Student: How does a small protein grip a site made of loops and strands, where greasy side chains sit among charges and polar groups that must give up water to be buried? The target is the PTS transporter subunit EIIB from Motilimonas.

Target sequence: MIKQLATETIALLGGSDNITEIDHCITRVRIKVADYAKVDFPQLSKEYDSAVKGVVEGSVHLVVNQYKHDFTTGDIATELKALKG

Starting minibinder: PRLILRKNGVYLWEVSEGEFYFVFRDKDGNKIVLRYEFVISQFGIPPSVAKNPKAVFDAFVKAMKEDPDQFGLDGPPEEDEEPDYDFYKYFNQ

Backbone model:
Amino acid sequence: MIKQLATETIALLGGSDNITEIDHCITRVRIKVADYAKVDFPQLSKEYDSAVKGVVEGSVHLVVNQYKHDFTTGDIATELKALKG
Amino acid sequence: PRLILRKNGVYLWEVSEGEFYFVFRDKDGNKIVLRYEFVISQFGIPPSVAKNPKAVFDAFVKAMKEDPDQFGLDGPPEEDEEPDYDFYKYFNQ
């Protein structure tokens, strides 16, 4: 199921071409996008515990409350990187 | 369910016998709940230390102070005056 979530996440971030960086910390998947207008923040906030803009231009932070999930932020970041190419 | 330890905005709750969770709020106010086993694994805590929840809790708080960004924090956590939660308020999402 993590692969399906990662696929949906890429679409909600505006597609692979809109994603410029993918990283993570213990609690967040940290994404950079080229165009915020292509990002579906409301739907991302339904799939993740929260989806917010970071301080840096183009940053999108996906908050993952680990106890609700069988995956870590590192797991999803790895899948996103693999799918992005 | 009962509060075992509290320090610097971090709480260790025992939900049932031997079932522990780390609880805190990030810089955006999100409730973060981490399973004890996840923390053990994430920090590479050896089994001998993992049997001591106090030692694991102290290591967790120390790591949070040293690298707040890894926990979604803006800076080192501040001391809380009162417990913010009980089991029913917190785990009744």

Tutor: Each part needs matching chemistry. Every structure and binding outcome here is a computed prediction, not a measurement. Initially, the binder's fourth strand, residues 30 to 35, hydrogen-bonds along the target's loop at N65, Q66 and Y67. Binder F38, Q42, F43, Q70 and F71 gather around target I26. Binder D26 and D28 form salt bridges with target R28, and binder D69 with target R30.

Student: Each round alters the best design so far. True or false: N30I is predicted to bind less tightly than the start.

Tutor: False; it is predicted to bind more tightly and is carried forward. Binder position 30, on the fourth strand, lies against target V63 before and after. Isoleucine probably suits that valine better because it has no polar amide to strip of water.

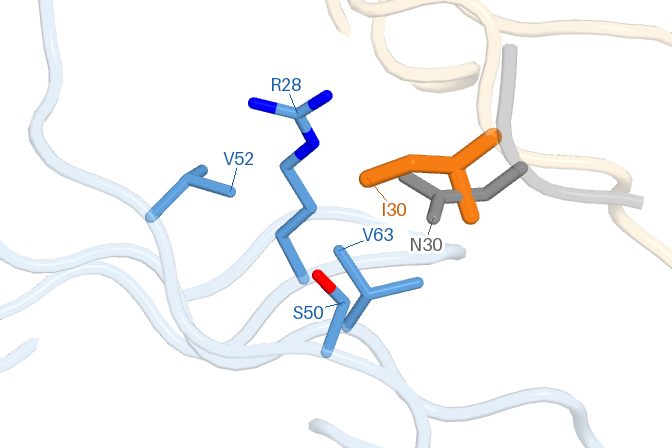
N30I near target R28, S50, V52 and V63, with the old side chain gray, the new one orange and target residues blue. The close-ups each come from a single predicted structure, whose polar contacts are dashed; the text goes by what most predictions agree on, which may be fewer bonds.

Student: Tag L34G/F71L as better, worse or a tie.

Tutor: Far worse, with no reliable bound arrangement predicted. Binder L34, on the fourth strand, only grazes target Q66, while the loop residue F71 rests on target I26. Glycine may loosen the strand and leucine may cover I26 less well, but the two effects can't be separated.

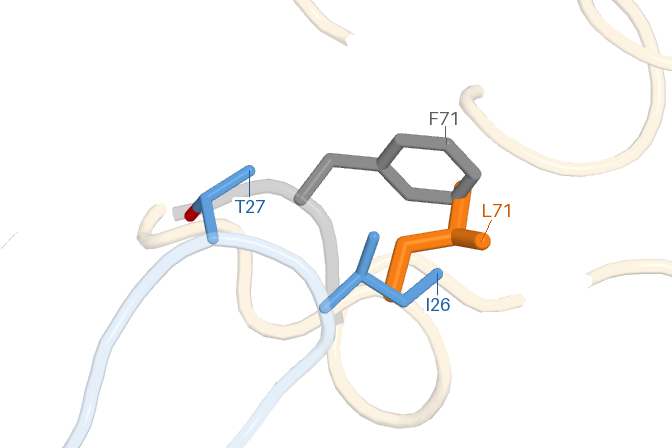
F71L near target I26 and T27, with the variant overlaid on the earlier design's pose.

Student: Would I32G bind more weakly or more strongly?

Tutor: Much more weakly, the prediction says. Binder I32 sits against target T27, which glycine hardly reaches. Binder F24 and L34 pick up contacts, but both salt bridges to target R28 vanish. The branched side chain probably fills space and steadies the fourth strand.

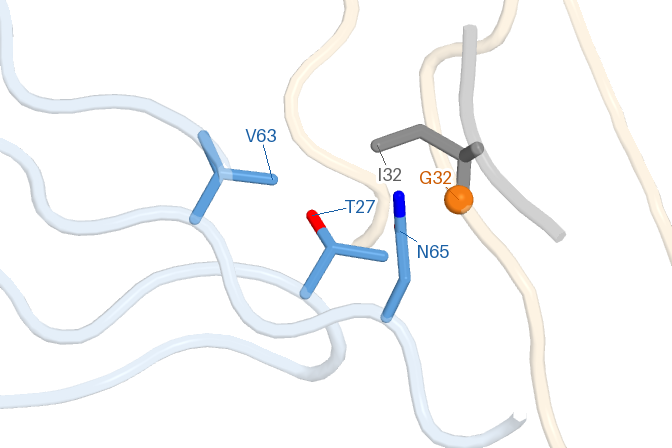
I32G with target T27, V63 and N65.

Student: What does Y21G/L34E do to the complex?

Tutor: It weakens it greatly in the model. Binder Y21, on the third strand, loses its contact with target Y67. E34 lies against target Q66, but the backbone of binder K31, V33 and R35 loses hydrogen bonds to target N65 and Q66. Removing a ring or adding a charge could each be responsible.

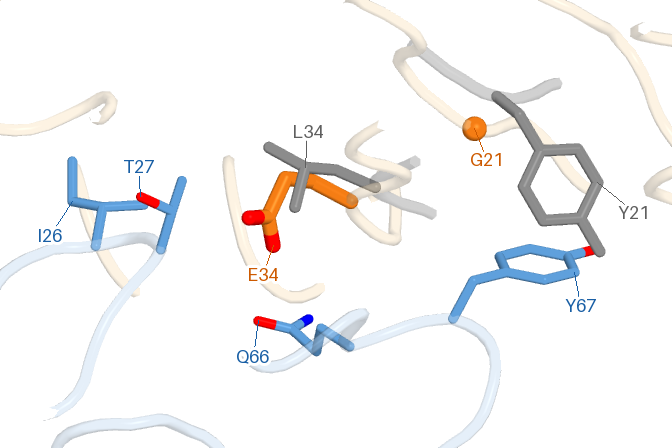
Y21G/L34E with target I26, T27, Q66 and Y67.

Student: Suppose A63R/F91L goes in. What happens to binding?

Tutor: Predicted binding increases, making this the best design so far. Binder position 63, in the third helix, has no lasting target contact either way. In the fourth helix, L91 still touches target Y67 but lacks F91's backbone hydrogen bond to it, and binder R35 loses one to target Q66. These contacts don't explain the gain.

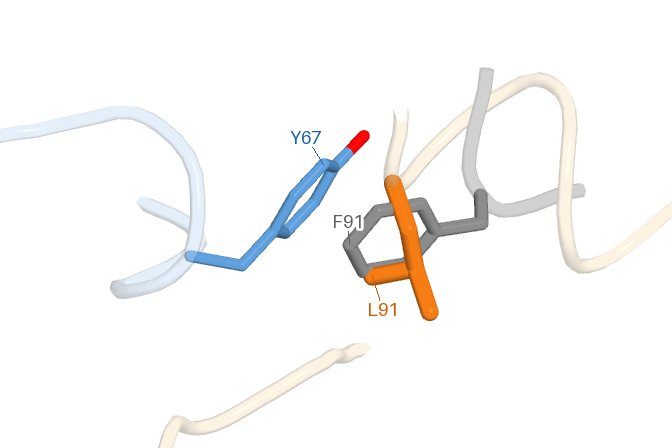
F91L beside target Y67, with the old binder overlaid on the new pose.

Student: True or false: K31Q lowers predicted binding.

Tutor: True. Binder position 31 bonds to target N65 through its backbone, and glutamine keeps that bond. Farther along the strand, however, binder R35 loses hydrogen bonds to the backbone of target Q66 and H69. Lysine's contribution seems indirect.

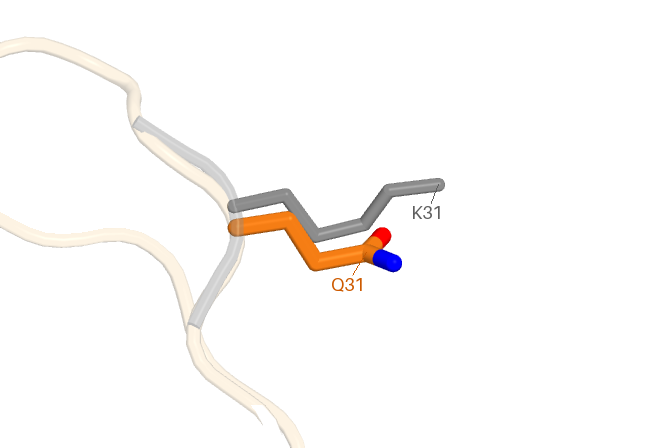
K31Q, with no target residue near enough to be drawn.

Student: Is F87D/L91F better, worse or a tie?

Tutor: Better by prediction, and it becomes the best design so far. Restored F91 regains its backbone hydrogen bond to target Y67, while position 87, in the same helix, makes no regular target contact as either residue. Binder I30, V33 and L34 gain contacts with target S50, N65 and I26 respectively, though V33 and R35 leave target Y67. Neither substitution can take the credit alone.

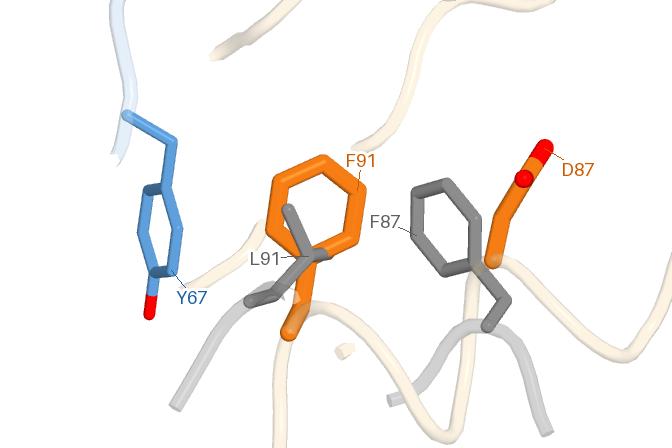
F87D/L91F with target Y67.

Student: Would D26E be weaker or stronger?

Tutor: Much weaker, according to the model. On the binder's third strand, E26 keeps aspartate's salt bridge to target R28 and adds a hydrogen bond to target T27. Yet binder I30 leaves target S50, and K31 loses its bond to target N65. The extra methylene may push the neighbouring strand out of place, so matching the charge isn't enough.

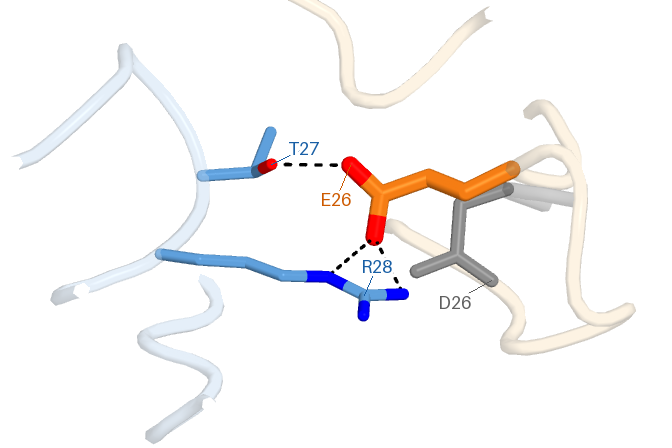
D26E with target T27 and R28.

Student: What does I32E/F38Y do to the strength of the complex?

Tutor: It is predicted to weaken it. Binder E32 still touches target T27. In the first helix, Y38 keeps phenylalanine's contacts with target I26, Q66 and T72 and adds a hydrogen bond to the I26 backbone. Binder Y90 gains a bond to target N65, but K31 and V33 lose theirs. The new polar contacts apparently don't repay the losses.

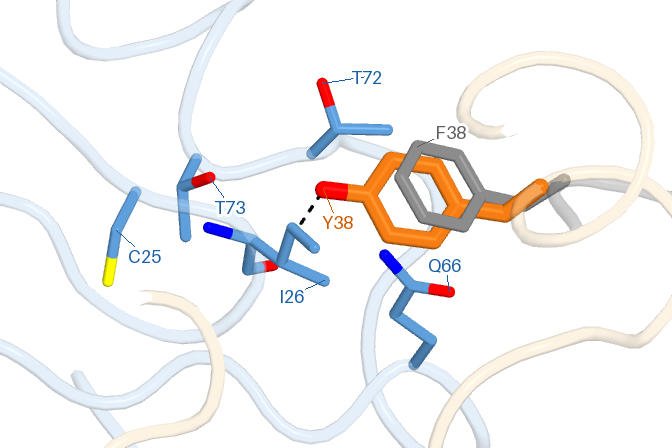
F38Y with target C25, I26, Q66, T72 and T73.

Student: If R35L/F91V is introduced, what happens?

Tutor: Predicted binding drops sharply, and no dependable placement emerges. Binder R35's side chain donates hydrogen bonds to the backbone of target Q66 and H69, which leucine cannot do. Valine also offers target Y67 much less surface than F91 does. Either loss might account for it.

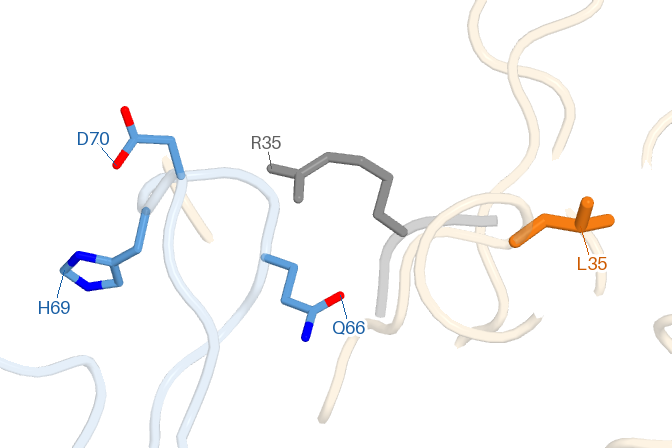
R35L near target Q66, H69 and D70, with the variant overlaid on the earlier design's pose.

Student: True or false: I32A/Y90I binds less tightly than the best design so far.

Tutor: True, far less tightly in the prediction. Binder A32 still meets target T27, but in the fourth helix I90 only brushes target Y67, where tyrosine sat firmly. Binder K31 and V33 lose their bonds to target N65. Both side chains shrink, plausibly leaving the strand less well supported.

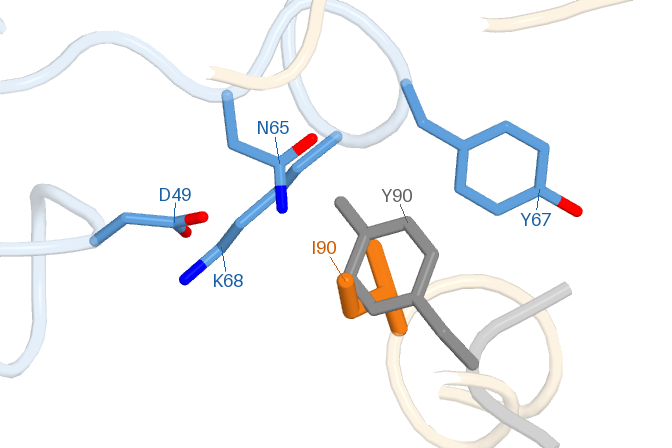
Y90I with target D49, N65, Y67 and K68.

Student: How would you tag F38Y alone?

Tutor: Worse, as modelled. The binder's ring still touches target I26, Q66 and T72, this time without a hydrogen bond, and binder Q42 loses contact with I26. The added hydroxyl may crowd a snug spot or be costly to bury.

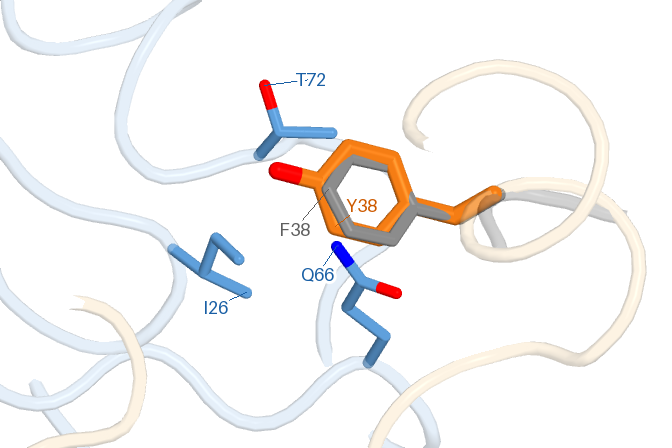
F38Y with target I26, Q66 and T72.

Student: Would L34E/Y90W weaken or strengthen binding?

Tutor: Weaken it greatly, by prediction. Binder L34 now lies against target I26 and Q66, which glutamate merely skims. W90 fails to keep tyrosine's contact with target Y67, and binder F91 loses its hydrogen bond there. A charge beside I26 and an oversized ring are both plausible causes.

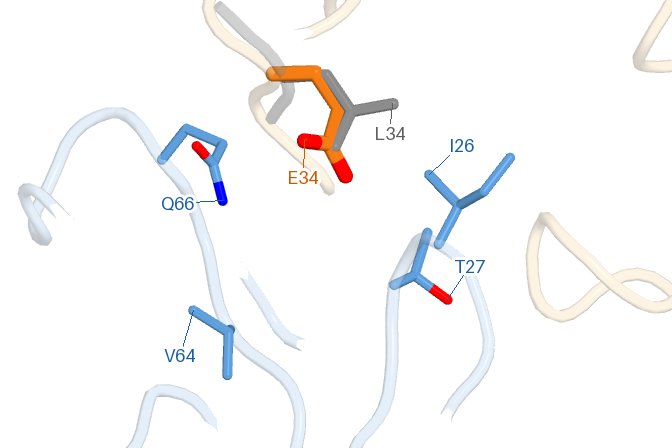
L34E with target I26, T27, V64 and Q66.

Student: What does F38Y/Q42V do?

Tutor: It weakens the modelled complex. Binder Y38 bonds to the backbone of target I26, and V42, a helical turn away, touches I26 as glutamine does. Binder I30 gains target V52, but F43 loses I26. Since F38Y is unfavorable alone, valine's own effect is unclear.

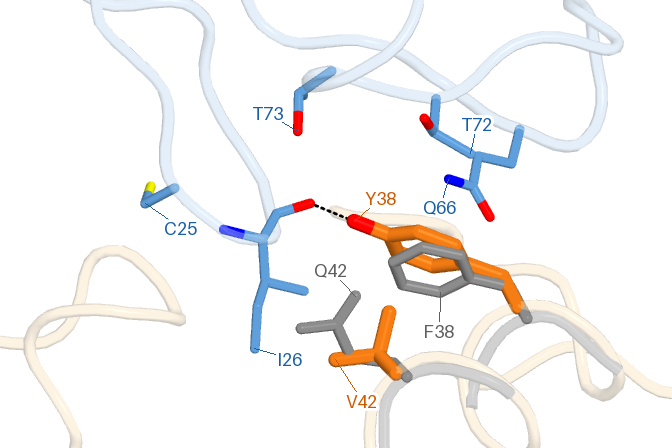
F38Y/Q42V with target C25, I26, Q66, T72 and T73.

Student: And what happens with Y21F/F38Y?

Tutor: Predicted binding decreases. Binder F21 keeps tyrosine's contact with target Y67 but not with Q66. Y38 again bonds to the target I26 backbone, while binder K31 and V33 lose their bonds to target N65. Even with that extra bond, tyrosine at 38 brings no net gain here.

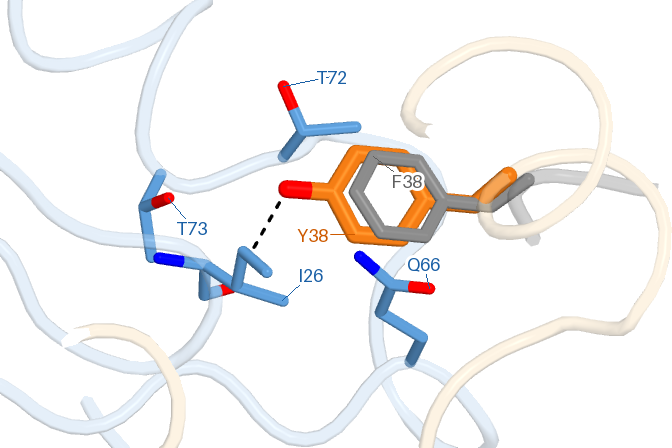
F38Y with target I26, Q66, T72 and T73.

Student: True or false: I32E alone reduces predicted binding.

Tutor: True, and by a lot. Binder E32 stays against target T27 and even forms a salt bridge with target R28, while binder Y90 loses target Y67. Together with the glycine result, this suggests the position needs nonpolar bulk more than a charge partner. The contacts don't explain why the setback is smaller alongside F38Y.

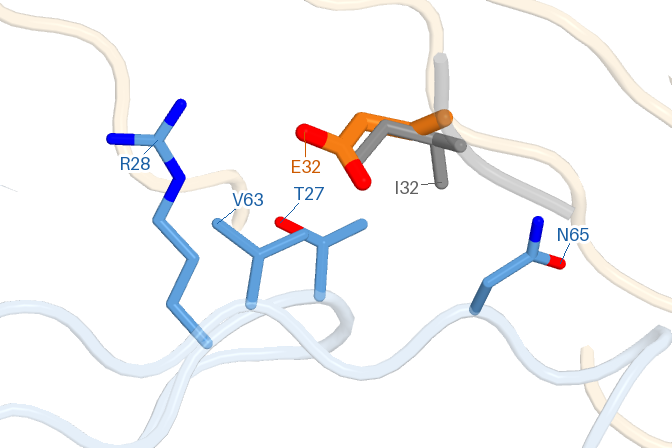
I32E with target T27, R28, V63 and N65.

Student: Better, worse or a tie for V15L?

Tutor: Far worse in the model. Binder V15, on the second strand, nestles against target Y67, whereas leucine scarcely touches it. Binder V33 gains contact with that ring, but Y90 and F91 both lose it. The longer side chain probably disrupts a closely fitted cluster.

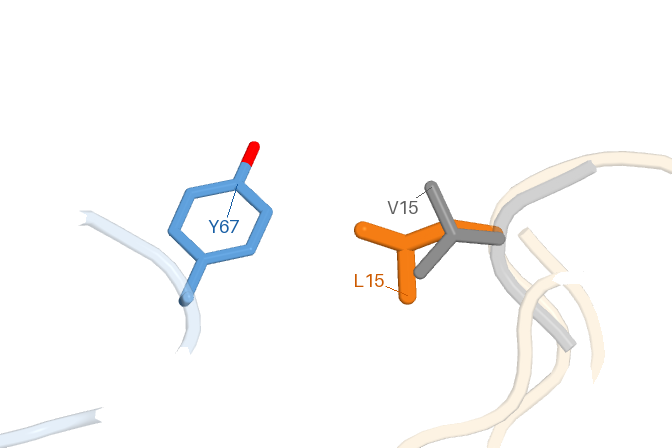
V15L beside target Y67.

Student: Would K31L bind more weakly or more strongly?

Tutor: Much more weakly, the computation suggests. The backbone bond to target N65 survives, but binder V33 switches its backbone pairing from target Q66 to Y67, and I30 leaves target S50. Both replacements for K31 remove a positive charge and disturb contacts along the strand, so the charge may help, though the contacts don't show how.

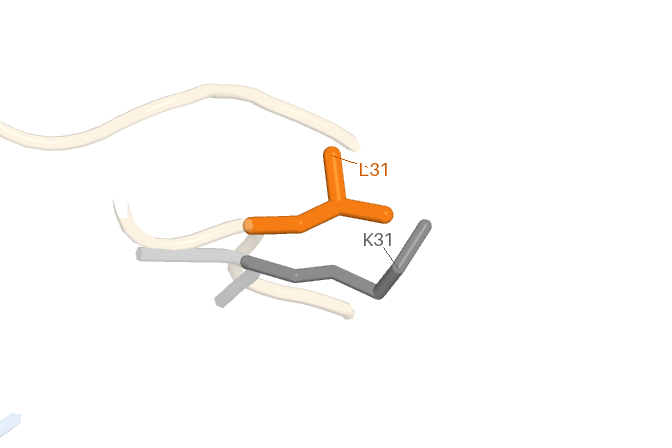
K31L, with no target residue close enough to appear.

Student: What does Y21F/G72F do to the complex?

Tutor: It lowers the predicted strength. Binder F21 keeps the contacts with target Q66 and Y67. In a binder loop, G72 only grazes target T27, whereas F72 bonds through its backbone to target R28, and neighbouring L73 settles against R28 too. Binder D26 and D28 lose their salt bridges to it. The reshaped loop may displace them, though neither substitution is tested alone.

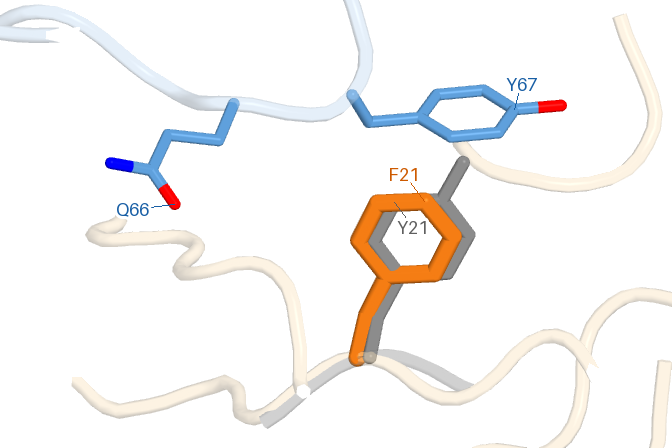
Y21F with target Q66 and Y67.

Student: Which design comes out best overall?

Tutor: The one from round seven, carrying N30I/A63R/F87D, with F91 restored. It is predicted to bind far better than the start, with a confidently modelled interface.

Final sequence: PRLILRKNGVYLWEVSEGEFYFVFRDKDGIKIVLRYEFVISQFGIPPSVAKNPKAVFDAFVKRMKEDPDQFGLDGPPEEDEEPDYDDYKYFNQ

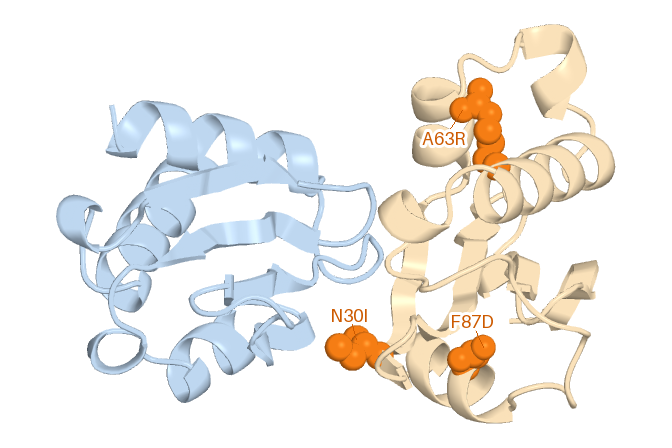
The whole final complex, with the target pale blue, the binder pale orange and side chains that differ from the start as orange spheres.

Student: So what does this target want from a binder?

Tutor: The predictions favor a strand hydrogen-bonded to target N65 and Q66 through the backbone of binder positions 31, 33 and 35. Along it, they favor nonpolar I30 against target V63, I32 against target T27, and lysine at 31. Binder L34 and R35 also look worth keeping, though they change only in paired substitutions.

Around target I26, the favored design has binder F38, F43 and F71, with phenylalanine preferred to tyrosine at 38. Around target Y67, it has compact V15 and the rings of Y21, Y90 and F91, although leucine at 91 appears in one improved design. Binder aspartates meet the target's two arginines, and at 26 the short acid is preferred.

The predictions argue against glycine or glutamate at binder position 32, longer side chains at 15 or 26, and any new hydrogen bond or salt bridge that comes at the expense of the existing fit.